The binding site on this NIPSNAP family protein posed a problem of charge and shape. Its helices carried many acidic side chains, interspersed with lysine, arginine and small nonpolar residues, so a binder had to replace the water around charged groups with suitable partners while fitting closely against a helical surface. The binder was a nanobody (VHH) of 117 residues. All structures and binding effects described here were predicted by computation, and none was measured.

Target sequence: MAFYEYRRYQVVHGRMEELKDRFAEATIPMWKKAGIEPVAFFEPRIGDPNVLHYLLKWDDLGRREEIWEAFRVNPEWAAARKKSEENGPLLEGMTNEIWVPTDFSPMG

Starting nanobody: QVQLVESGGGLVQAGGSLRLSCAASGIDVSPVTMAWYRQDPGKQRALVARIGRGGFTNYDDSVKGRFTISRDNAKNTVHLQMNSLKPEDTAVYYCNAYIRGRGRDYWGQGTQVTVSS

Computed backbone of the complex, before any changes:
């Protein structure tokens, strides 16, 4: 049974492109090595332009806990975060939810 | 017309250094992902080092700490500093340019690096 983690990043005004660069060039490669499976990333065509929406896929929530615990202390991630935030934070906040697919969902 | 021209290859003794250069024309290197790949006879090209628009770098594990990729936006060039070279580093090295979201790569013609024992 798959679980999907929805994440909503509230981005500091003017810093979305820096966040997107860090995701594409550092975060996603590191996540894939760590066993974090990104599904999709969206920025609004209409809506709050300072929000990034994305989905991760998990097969096991206990395994998710272990993977995130290890990732939080990853030195490569710490270095990437420090580099991108030399001039202040990229995010004002983040919220998340864990979703389960409905039986009619194409994504399942 | 996009053209990438590699230079700086050659023969070097193990433990030595080389600096590869990639001169780009018809494309600006600053907003794209630039990379160096290597190709061994009979194998597919393999990533050696990559530098993105945001300045984040990625290296193959076999070259971490020995090779450094850099970009000179003013000269429209990309470099690979190769230190502590080993015979295993012998290959043809290719410069690559990739625009995220476009799905199209541009390749140079390659430069031979040969490391003797």
């Amino acid at each position: 049974m798959a679980f999907y983690e929805y994440r909503r990043y509230q981005v500091v005004h003017g810093r979305m492109e820096e966040l997107k660069d860090r995701f594409a060039e550092a975060t996603i490669p590191m996540w894939k090595k760590a066993g974090i499976e990104p599904v999709a990333f969206f920025e609004p065509r209409i809506g709050d332009p300072n929000v990034l929406h994305y989905l991760l896929k998990w097969d096991d929530l206990g395994r998710r806990e272990e993977i995130w615990e290890a990732f939080r202390v990853n030195p490569e991630w710490a270095a990437a975060r420090k580099k991108s935030e030399e001039n202040g934070p990229l995010l004002e906040g983040m919220t998340n939810e864990i979703w389960v697919p409905t039986d009619f969902s194409p994504m399942g | 017309q996009v053209q990438l021209v590699e230079s700086g290859g050659g023969l070097v003794q193990a433990g030595g250094s080389l600096r590869l250069s990639c001169a780009a024309s018809g494309i600006d290197v600053s907003p794209v992902t630039m990379a160096w790949y290597r190709q061994d006879p009979g194998k597919q090209r393999a990533l050696v080092a990559r530098i993105g628009r945001g300045g984040f770098t990625n290296y193959d594990d076999s070259v971490k700490g020995r090779f450094t990729i850099s970009r000179d936006n003013a000269k429209n060039t990309v470099h690979l500093q190769m230190n502590s070279l080993k015979p295993e580093d012998t290959a043809v090295y290719y410069c690559n340019a990739y625009i995220r979201g476009r799905g199209r790569d541009y390749w140079g013609q390659g430069t031979q690096v040969t490391v003797s024992s």

Residues were numbered sequentially along each chain, not by an antibody convention. In the starting model, the backbone of binder residues 53 to 56, in CDR2, was hydrogen-bonded to target Glu25, while Arg100 in CDR3 formed salt bridges with target Asp21 and Glu25. Each candidate was made from the best design so far, called the parent.

## Candidate 1: N58D

Binder Asn58, in CDR2, made a hydrogen bond to the backbone of target Glu25. Under N58D, the predicted interface became neither stronger nor weaker, and the parent was kept. Asp58 gave up that bond and formed a salt bridge with target Lys33, apparently exchanging one polar interaction for another of similar worth.

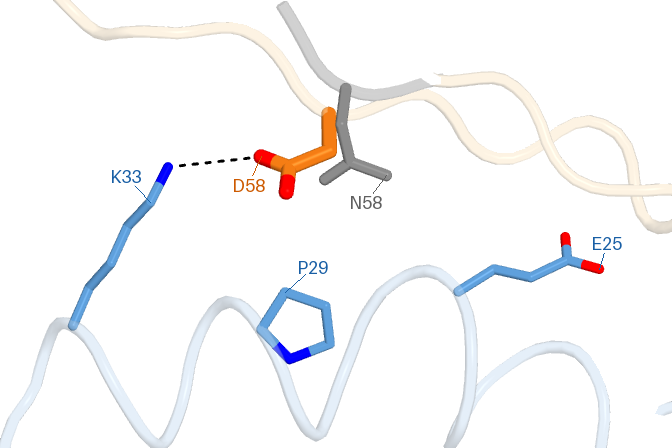
N58D beside target Glu25, Pro29 and Lys33, with the old side chain in gray, the new one in orange and target residues in blue. In every panel, a dashed line is a polar contact in that particular model; a bond that most other predictions lack is treated as absent in the text.

## Candidate 2: F56I+R100Y

Binder Phe56 lay against target Arg22, Glu25, Ala26, Ala80, Lys83 and Ser84, while Arg100 paired with target Asp21 and Glu25 and touched Ala24. The predicted consequence of F56I+R100Y was greatly weakened binding, and both mutations were dropped. No reliable binding pose emerged. Loss of the ring at position 56, the charge at position 100, or both could have been responsible.

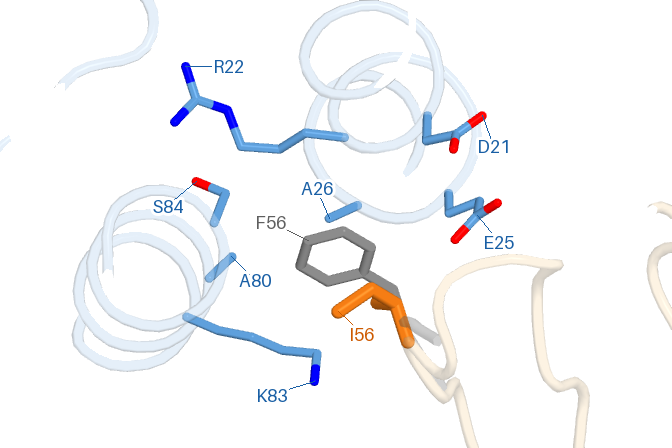
F56I overlaid on the parent's pose, among target Arg22, Glu25, Ala26, Ala80 and Lys83.

## Candidate 3: G55Y+N58Y

Gly55 and Asn58 of CDR2 were both hydrogen-bonded to target Glu25, the glycine through its backbone. When the binder carried G55Y+N58Y, its computed affinity fell sharply, so the parent stood. The tyrosines could not be placed with confidence. Their bulk may have crowded the loop around target Glu25, although neither was tested alone.

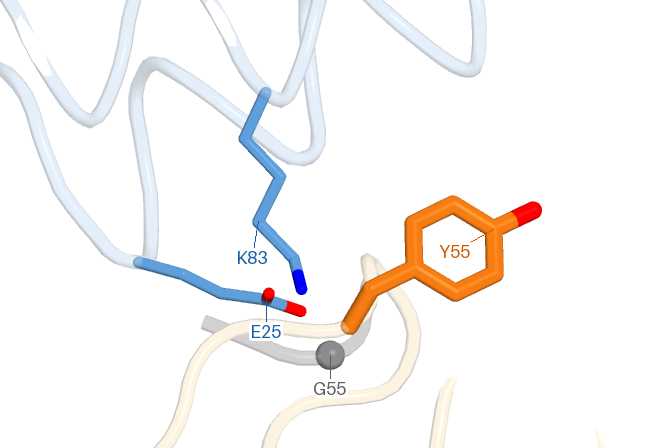
G55Y with target Glu25 and Lys83.

## Candidate 4: G52N+G55L

Binder Gly52, also in CDR2, only grazed target Glu25, to which the Gly55 backbone was bonded. Under G52N+G55L, the modelled interface became far weaker, and the pair was discarded. The complex was too uncertain for contacts to be assigned. Glycine allows tight turns and close approach, and either replacement might have removed that freedom.

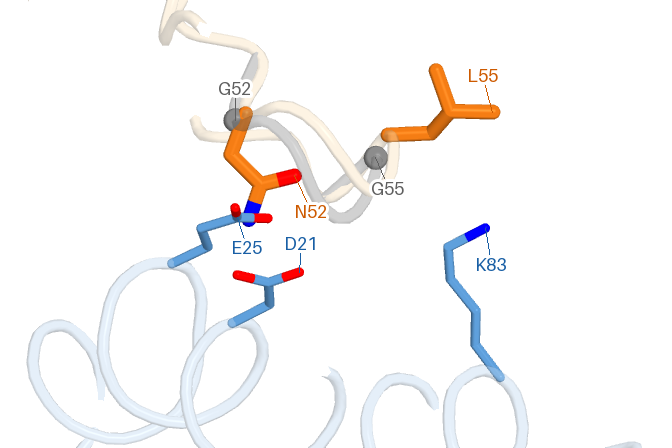
G52N+G55L overlaid on the parent's pose, near target Asp21, Glu25 and Lys83.

## Candidate 5: G52K

This mutation put a positive side chain at binder position 52, where glycine had made only marginal contact with target Glu25. The computed consequence of G52K was much weaker binding, and glycine was retained. No dependable pose was found. Although lysine complemented the nearby acid in charge, the loop probably lacked room for it or needed the flexibility of glycine.

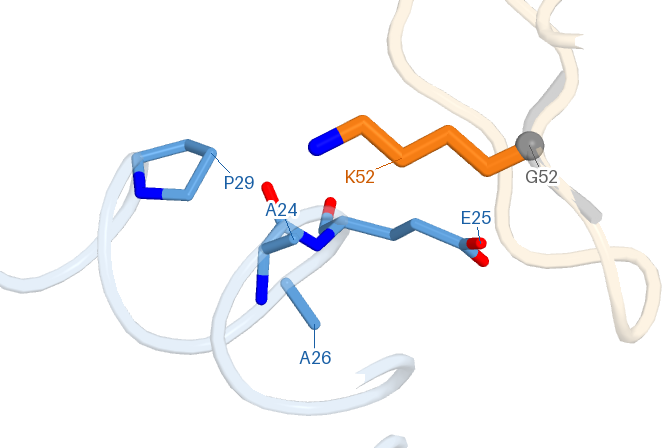
G52K superimposed on the parent's pose, with target Ala24, Glu25, Ala26 and Pro29.

## Candidate 6: G54L+R100S

The backbone of binder Gly54 bonded to target Glu25, and Arg100 bridged target Asp21 and Glu25. With G54L+R100S in the binder, predicted affinity fell steeply, and neither mutation was kept. The new contacts could not be determined. Leucine may have been too large for the turn, and serine could not replace arginine's reach or charge, but the effects were not separable.

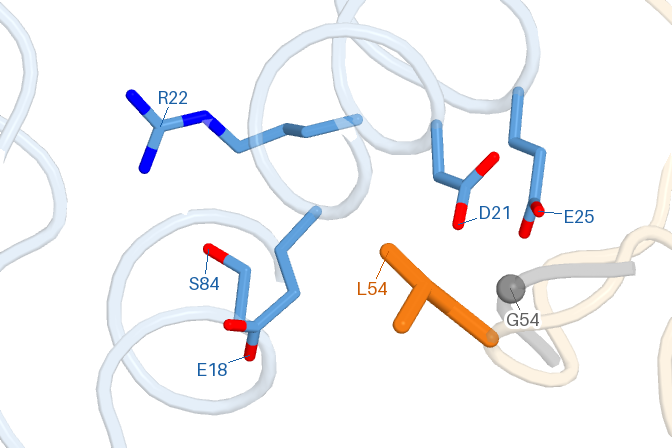
G54L with target Glu18, Asp21, Arg22, Glu25 and Ser84.

## Candidate 7: G52R

Arginine replaced binder Gly52, which sat at the edge of contact with target Glu25. Under G52R, the predicted interface became far weaker, leaving the parent in place. The binder had no well-defined position on the target. As with lysine, any attraction to the acidic helix seemed to be outweighed by the cost of fitting a long side chain.

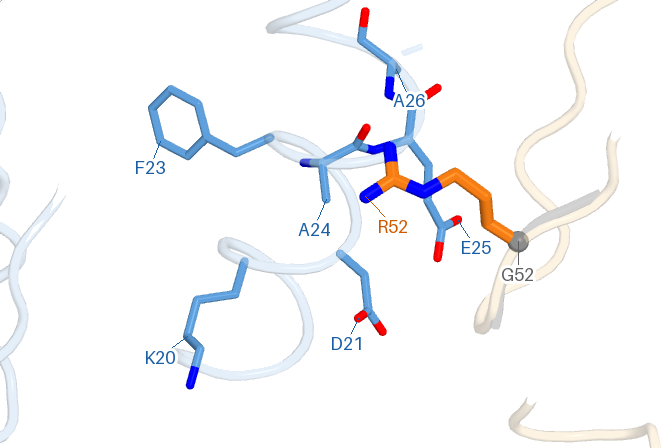
G52R overlaid on the parent's pose, near target Lys20, Asp21, Ala24 and Glu25.

## Candidate 8: F56V

Valine replaced binder Phe56, whose ring lay between target Arg22, Glu25 and Ala26 and the helix bearing Ala80, Lys83 and Ser84. The modelled consequence of F56V was a large loss of binding, and phenylalanine stayed. No trustworthy pose remained. A short, branched side chain probably could not span the surface that the ring had covered.

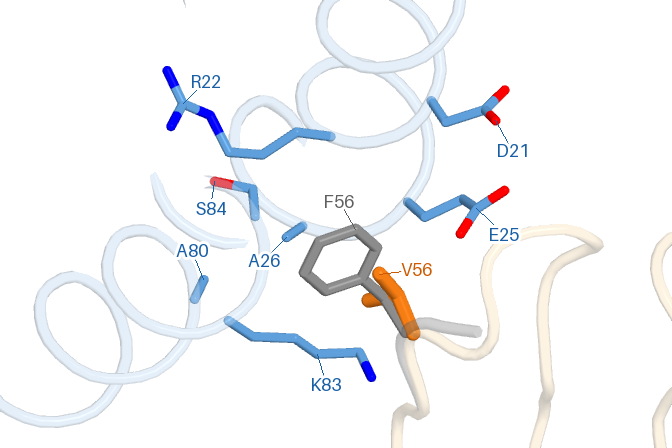
F56V superimposed on the parent's pose, among target Arg22, Glu25, Ala26, Ala80 and Lys83.

## Candidate 9: G54A

This mutation added a methyl group to binder Gly54, which met target Glu25 through a backbone hydrogen bond. When the binder carried G54A, its predicted affinity rose, and this candidate became the parent. Ala54 kept the hydrogen bond and also rested against target Asp21. The methyl group probably filled a small gap without disturbing the loop.

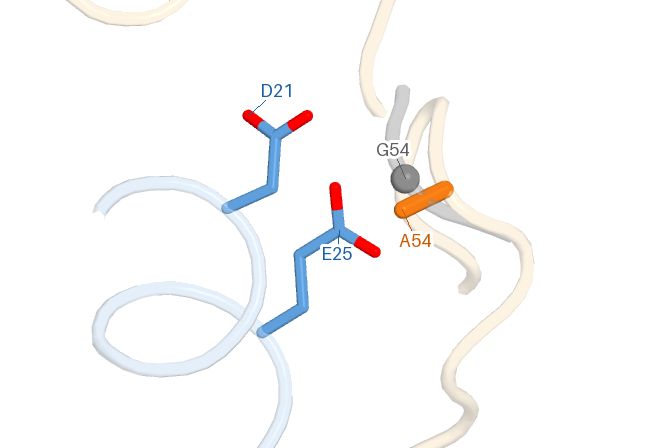
G54A with target Asp21 and Glu25.

## Candidate 10: F56Y

In the new parent, binder Phe56 contacted target Arg22, Glu25, Ala26, Ala80 and Lys83. Under F56Y, the computed interface became stronger, and the mutation was carried forward with G54A. Tyr56 preserved that packing and the backbone bond to target Glu25, while binder Ala54 gained a backbone hydrogen bond to target Lys83. The hydroxylated ring may have suited these polar surroundings and let the loop settle more favorably.

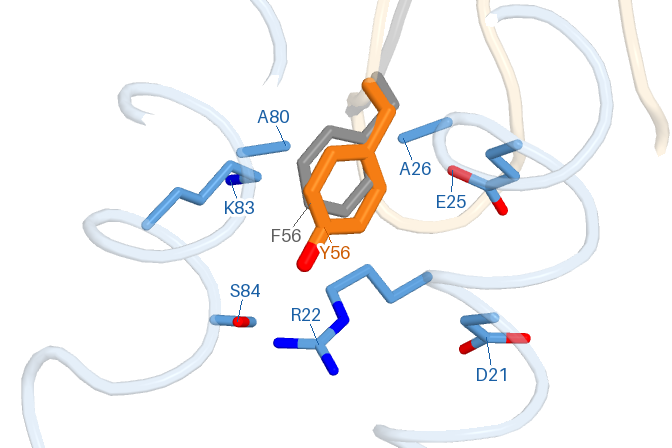
F56Y among target Arg22, Glu25, Ala26, Ala80 and Lys83.

## Candidate 11: Y56W+R100Y

Binder Tyr56 covered the patch around target Ala26 and Ala80, and Arg100 paired with target Asp21 and Glu25. The predicted consequence of Y56W+R100Y was severely weakened binding, and the parent was unchanged. No credible arrangement of the complex emerged. Tryptophan may have been too large, but the loss of arginine's salt bridges could equally have explained the result.

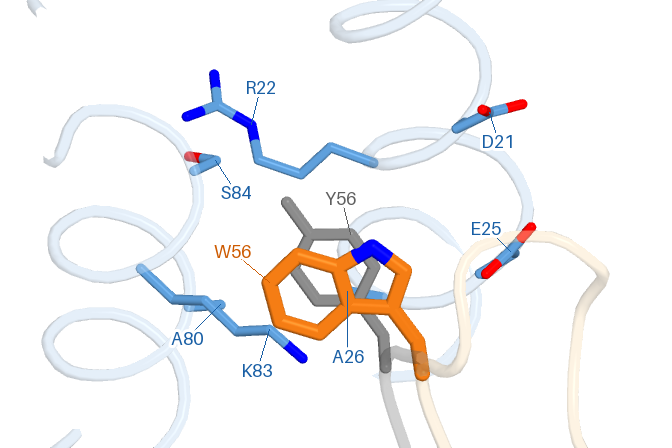
Y56W with target Arg22, Glu25, Ala26, Ala80 and Lys83.

## Candidate 12: Y56K

Lysine replaced binder Tyr56, whose neighbors on the target included acidic Glu25 and basic Arg22 and Lys83. With Y56K in the binder, expected affinity dropped sharply, so tyrosine was kept. The lysine's contacts could not be read reliably. A flexible chain presumably lacked the ring's broad packing face, and the basic neighbors may have repelled its charge.

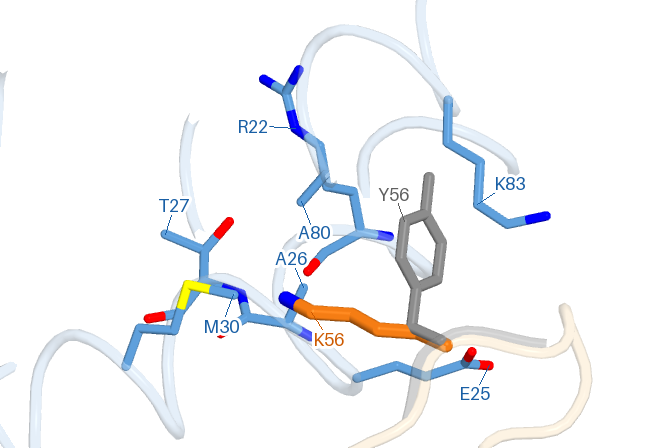
Y56K overlaid on the parent's pose, near target Arg22, Glu25, Ala26, Ala80 and Lys83.

## Candidate 13: T33D+R104V

Neither Thr33 in CDR1 nor Arg104 in CDR3 made a persistent contact with the target. Under T33D+R104V, the predicted interface became stronger, and both mutations entered the parent. Asp33 lay near the like charge of target Glu25, and Val104 had no lasting partner. Binder Arg53 lost its salt bridge to target Glu17 and its packing against Asp21, though it still paired with the Asp21 charge. These contacts did not explain the gain, and neither mutation could be credited alone.

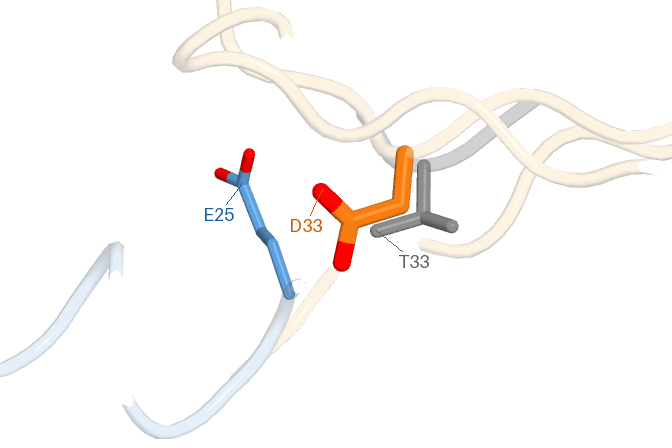
T33D with target Glu25.

## Candidate 14: R53K

Binder Arg53, in CDR2, formed a salt bridge with target Asp21 and a backbone hydrogen bond to Glu25. The computed consequence of R53K was preserved binding, and the parent was retained. Lys53 reproduced both interactions, suggesting that either positive side chain could serve here.

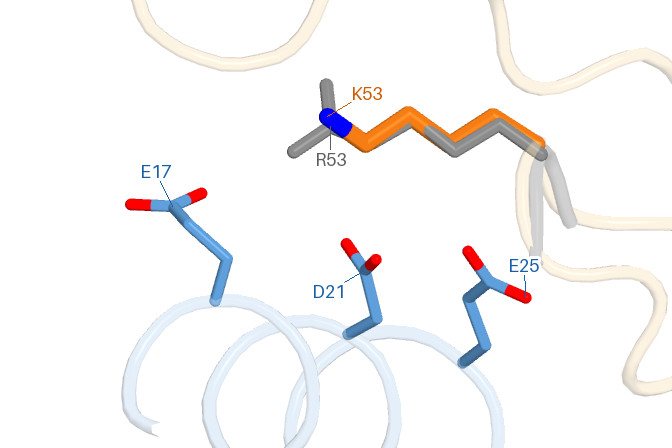
R53K with target Glu17, Asp21 and Glu25.

## Candidate 15: G52H

Histidine replaced binder Gly52, which still only brushed target Glu25. When the binder carried G52H, its modelled affinity fell far below the parent's, and the mutation was rejected. No convincing pose was obtained. Together with the lysine and arginine results, this pointed to a constraint of space or backbone shape.

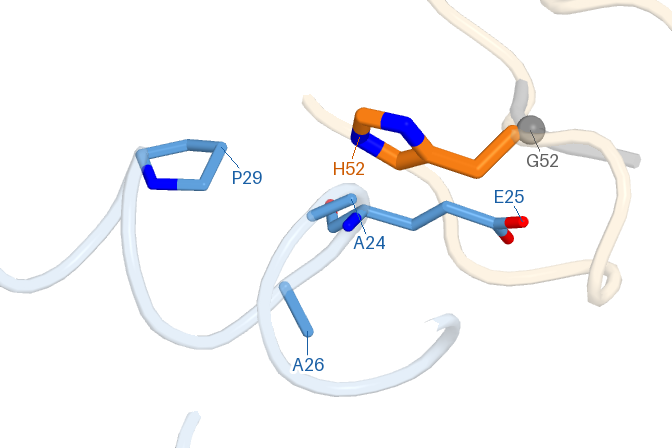
G52H superimposed on the parent's pose, with target Ala24, Glu25, Ala26 and Pro29.

## Candidate 16: Y56I

Binder Tyr56 reached across target Arg22, Glu25, Ala26, Ala80 and Lys83. Under Y56I, the predicted interface became much weaker, and tyrosine remained. Ile56 kept the backbone bond to target Glu25 and touched Glu25 and Ala26, but no longer reached Arg22, Ala80 or Lys83. Binder Arg53 regained its salt bridge with target Glu17, evidently without making up the loss. Hydrophobicity without the ring's reach appeared insufficient.

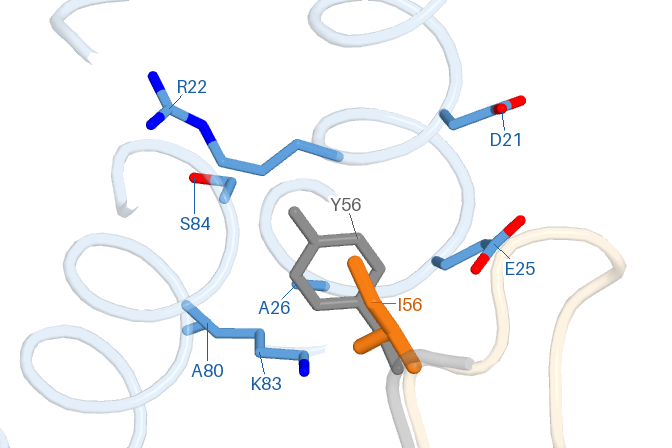
Y56I among target Arg22, Glu25, Ala26, Ala80 and Lys83.

## Candidate 17: Y59D

Binder Tyr59, in CDR2, made a backbone hydrogen bond to target Lys33. The modelled consequence of Y59D was essentially unchanged binding, and the mutation was not adopted. Asp59 had no consistent contact with the target, which suggested that the lost bond had contributed little.

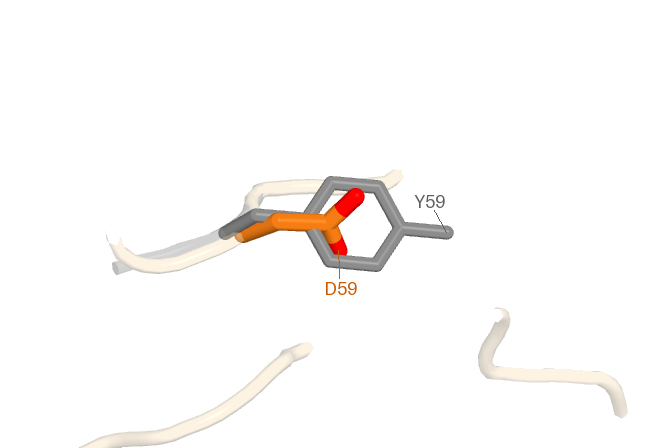
Y59D, with no target residue close enough to be drawn.

## Candidate 18: R102T

Binder Arg102, in CDR3, had no stable partner on the target. With R102T in the binder, predicted affinity held steady, and the parent was kept. Thr102 was similarly unengaged, so the charge removed had probably added little to the attraction for the acidic site.

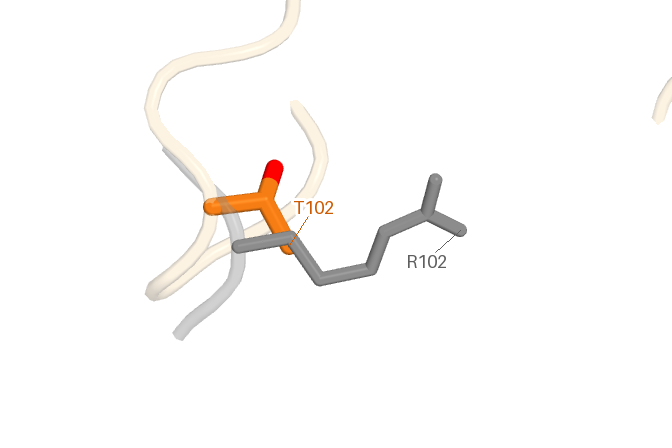
R102T, with no target residue near enough to appear.

## Candidate 19: R53K+G101K

Binder Arg53 engaged target Asp21 and Glu25, whereas Gly101 in CDR3 made no sustained contact. Under R53K+G101K, the computed interface became neither stronger nor weaker, and neither mutation was carried forward. Lys53 again kept the salt bridge and backbone bond, while Lys101 found no regular partner. Extra positive charge seemed to offer little when left unpaired.

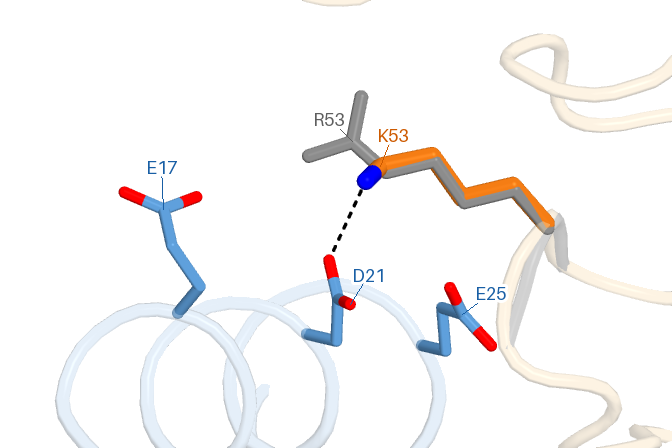
R53K beside target Glu17, Asp21 and Glu25.

## The final design and what the predictions favored

The best design was candidate 13, carrying T33D+G54A+F56Y+R104V. It was predicted to bind far better than the starting nanobody, although confidence in its modelled interface was only moderate.

Final nanobody: QVQLVESGGGLVQAGGSLRLSCAASGIDVSPVDMAWYRQDPGKQRALVARIGRAGYTNYDDSVKGRFTISRDNAKNTVHLQMNSLKPEDTAVYYCNAYIRGRGVDYWGQGTQVTVSS

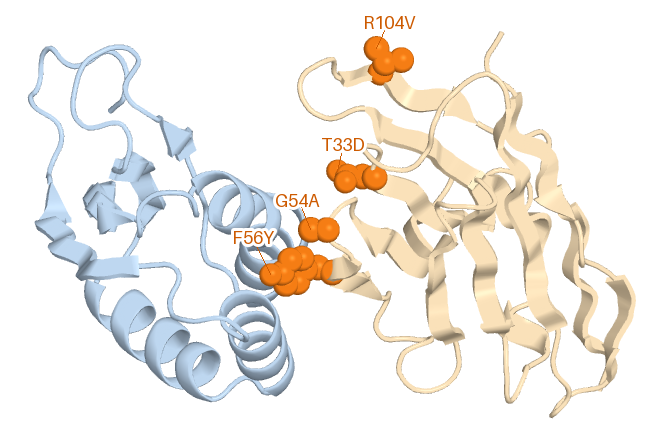
The whole final complex, with the target in pale blue, the binder in pale orange and the side chains that differ from the start as orange spheres.

The predictions favored a binder that held target Glu25 with the backbone of CDR2 residues 53 to 56 and laid an aromatic ring, preferably tyrosine, from position 56 across target Arg22, Ala26, Ala80 and Lys83. Small residues suited the surrounding loop, with glycine at 52 and alanine at 54. Arginine or lysine at binder position 53 paired with target Asp21. Binder Gly55 and Arg100, the latter bridging target Asp21 and Glu25, also appeared worth keeping, although they were only ever changed alongside other residues.

At the rim, binder Asp61 paired with target Lys33 and binder Lys64 with target Glu76, but neither was varied. Binder positions 58, 59, 101 and 102 tolerated the replacements tried, and Asp33 with Val104 was favored as a pair for reasons left unclear. The predictions gave no advantage to added positive charge without a partner, and they weighed most clearly against large side chains at position 52 and against short, branched or positively charged replacements for the ring at position 56.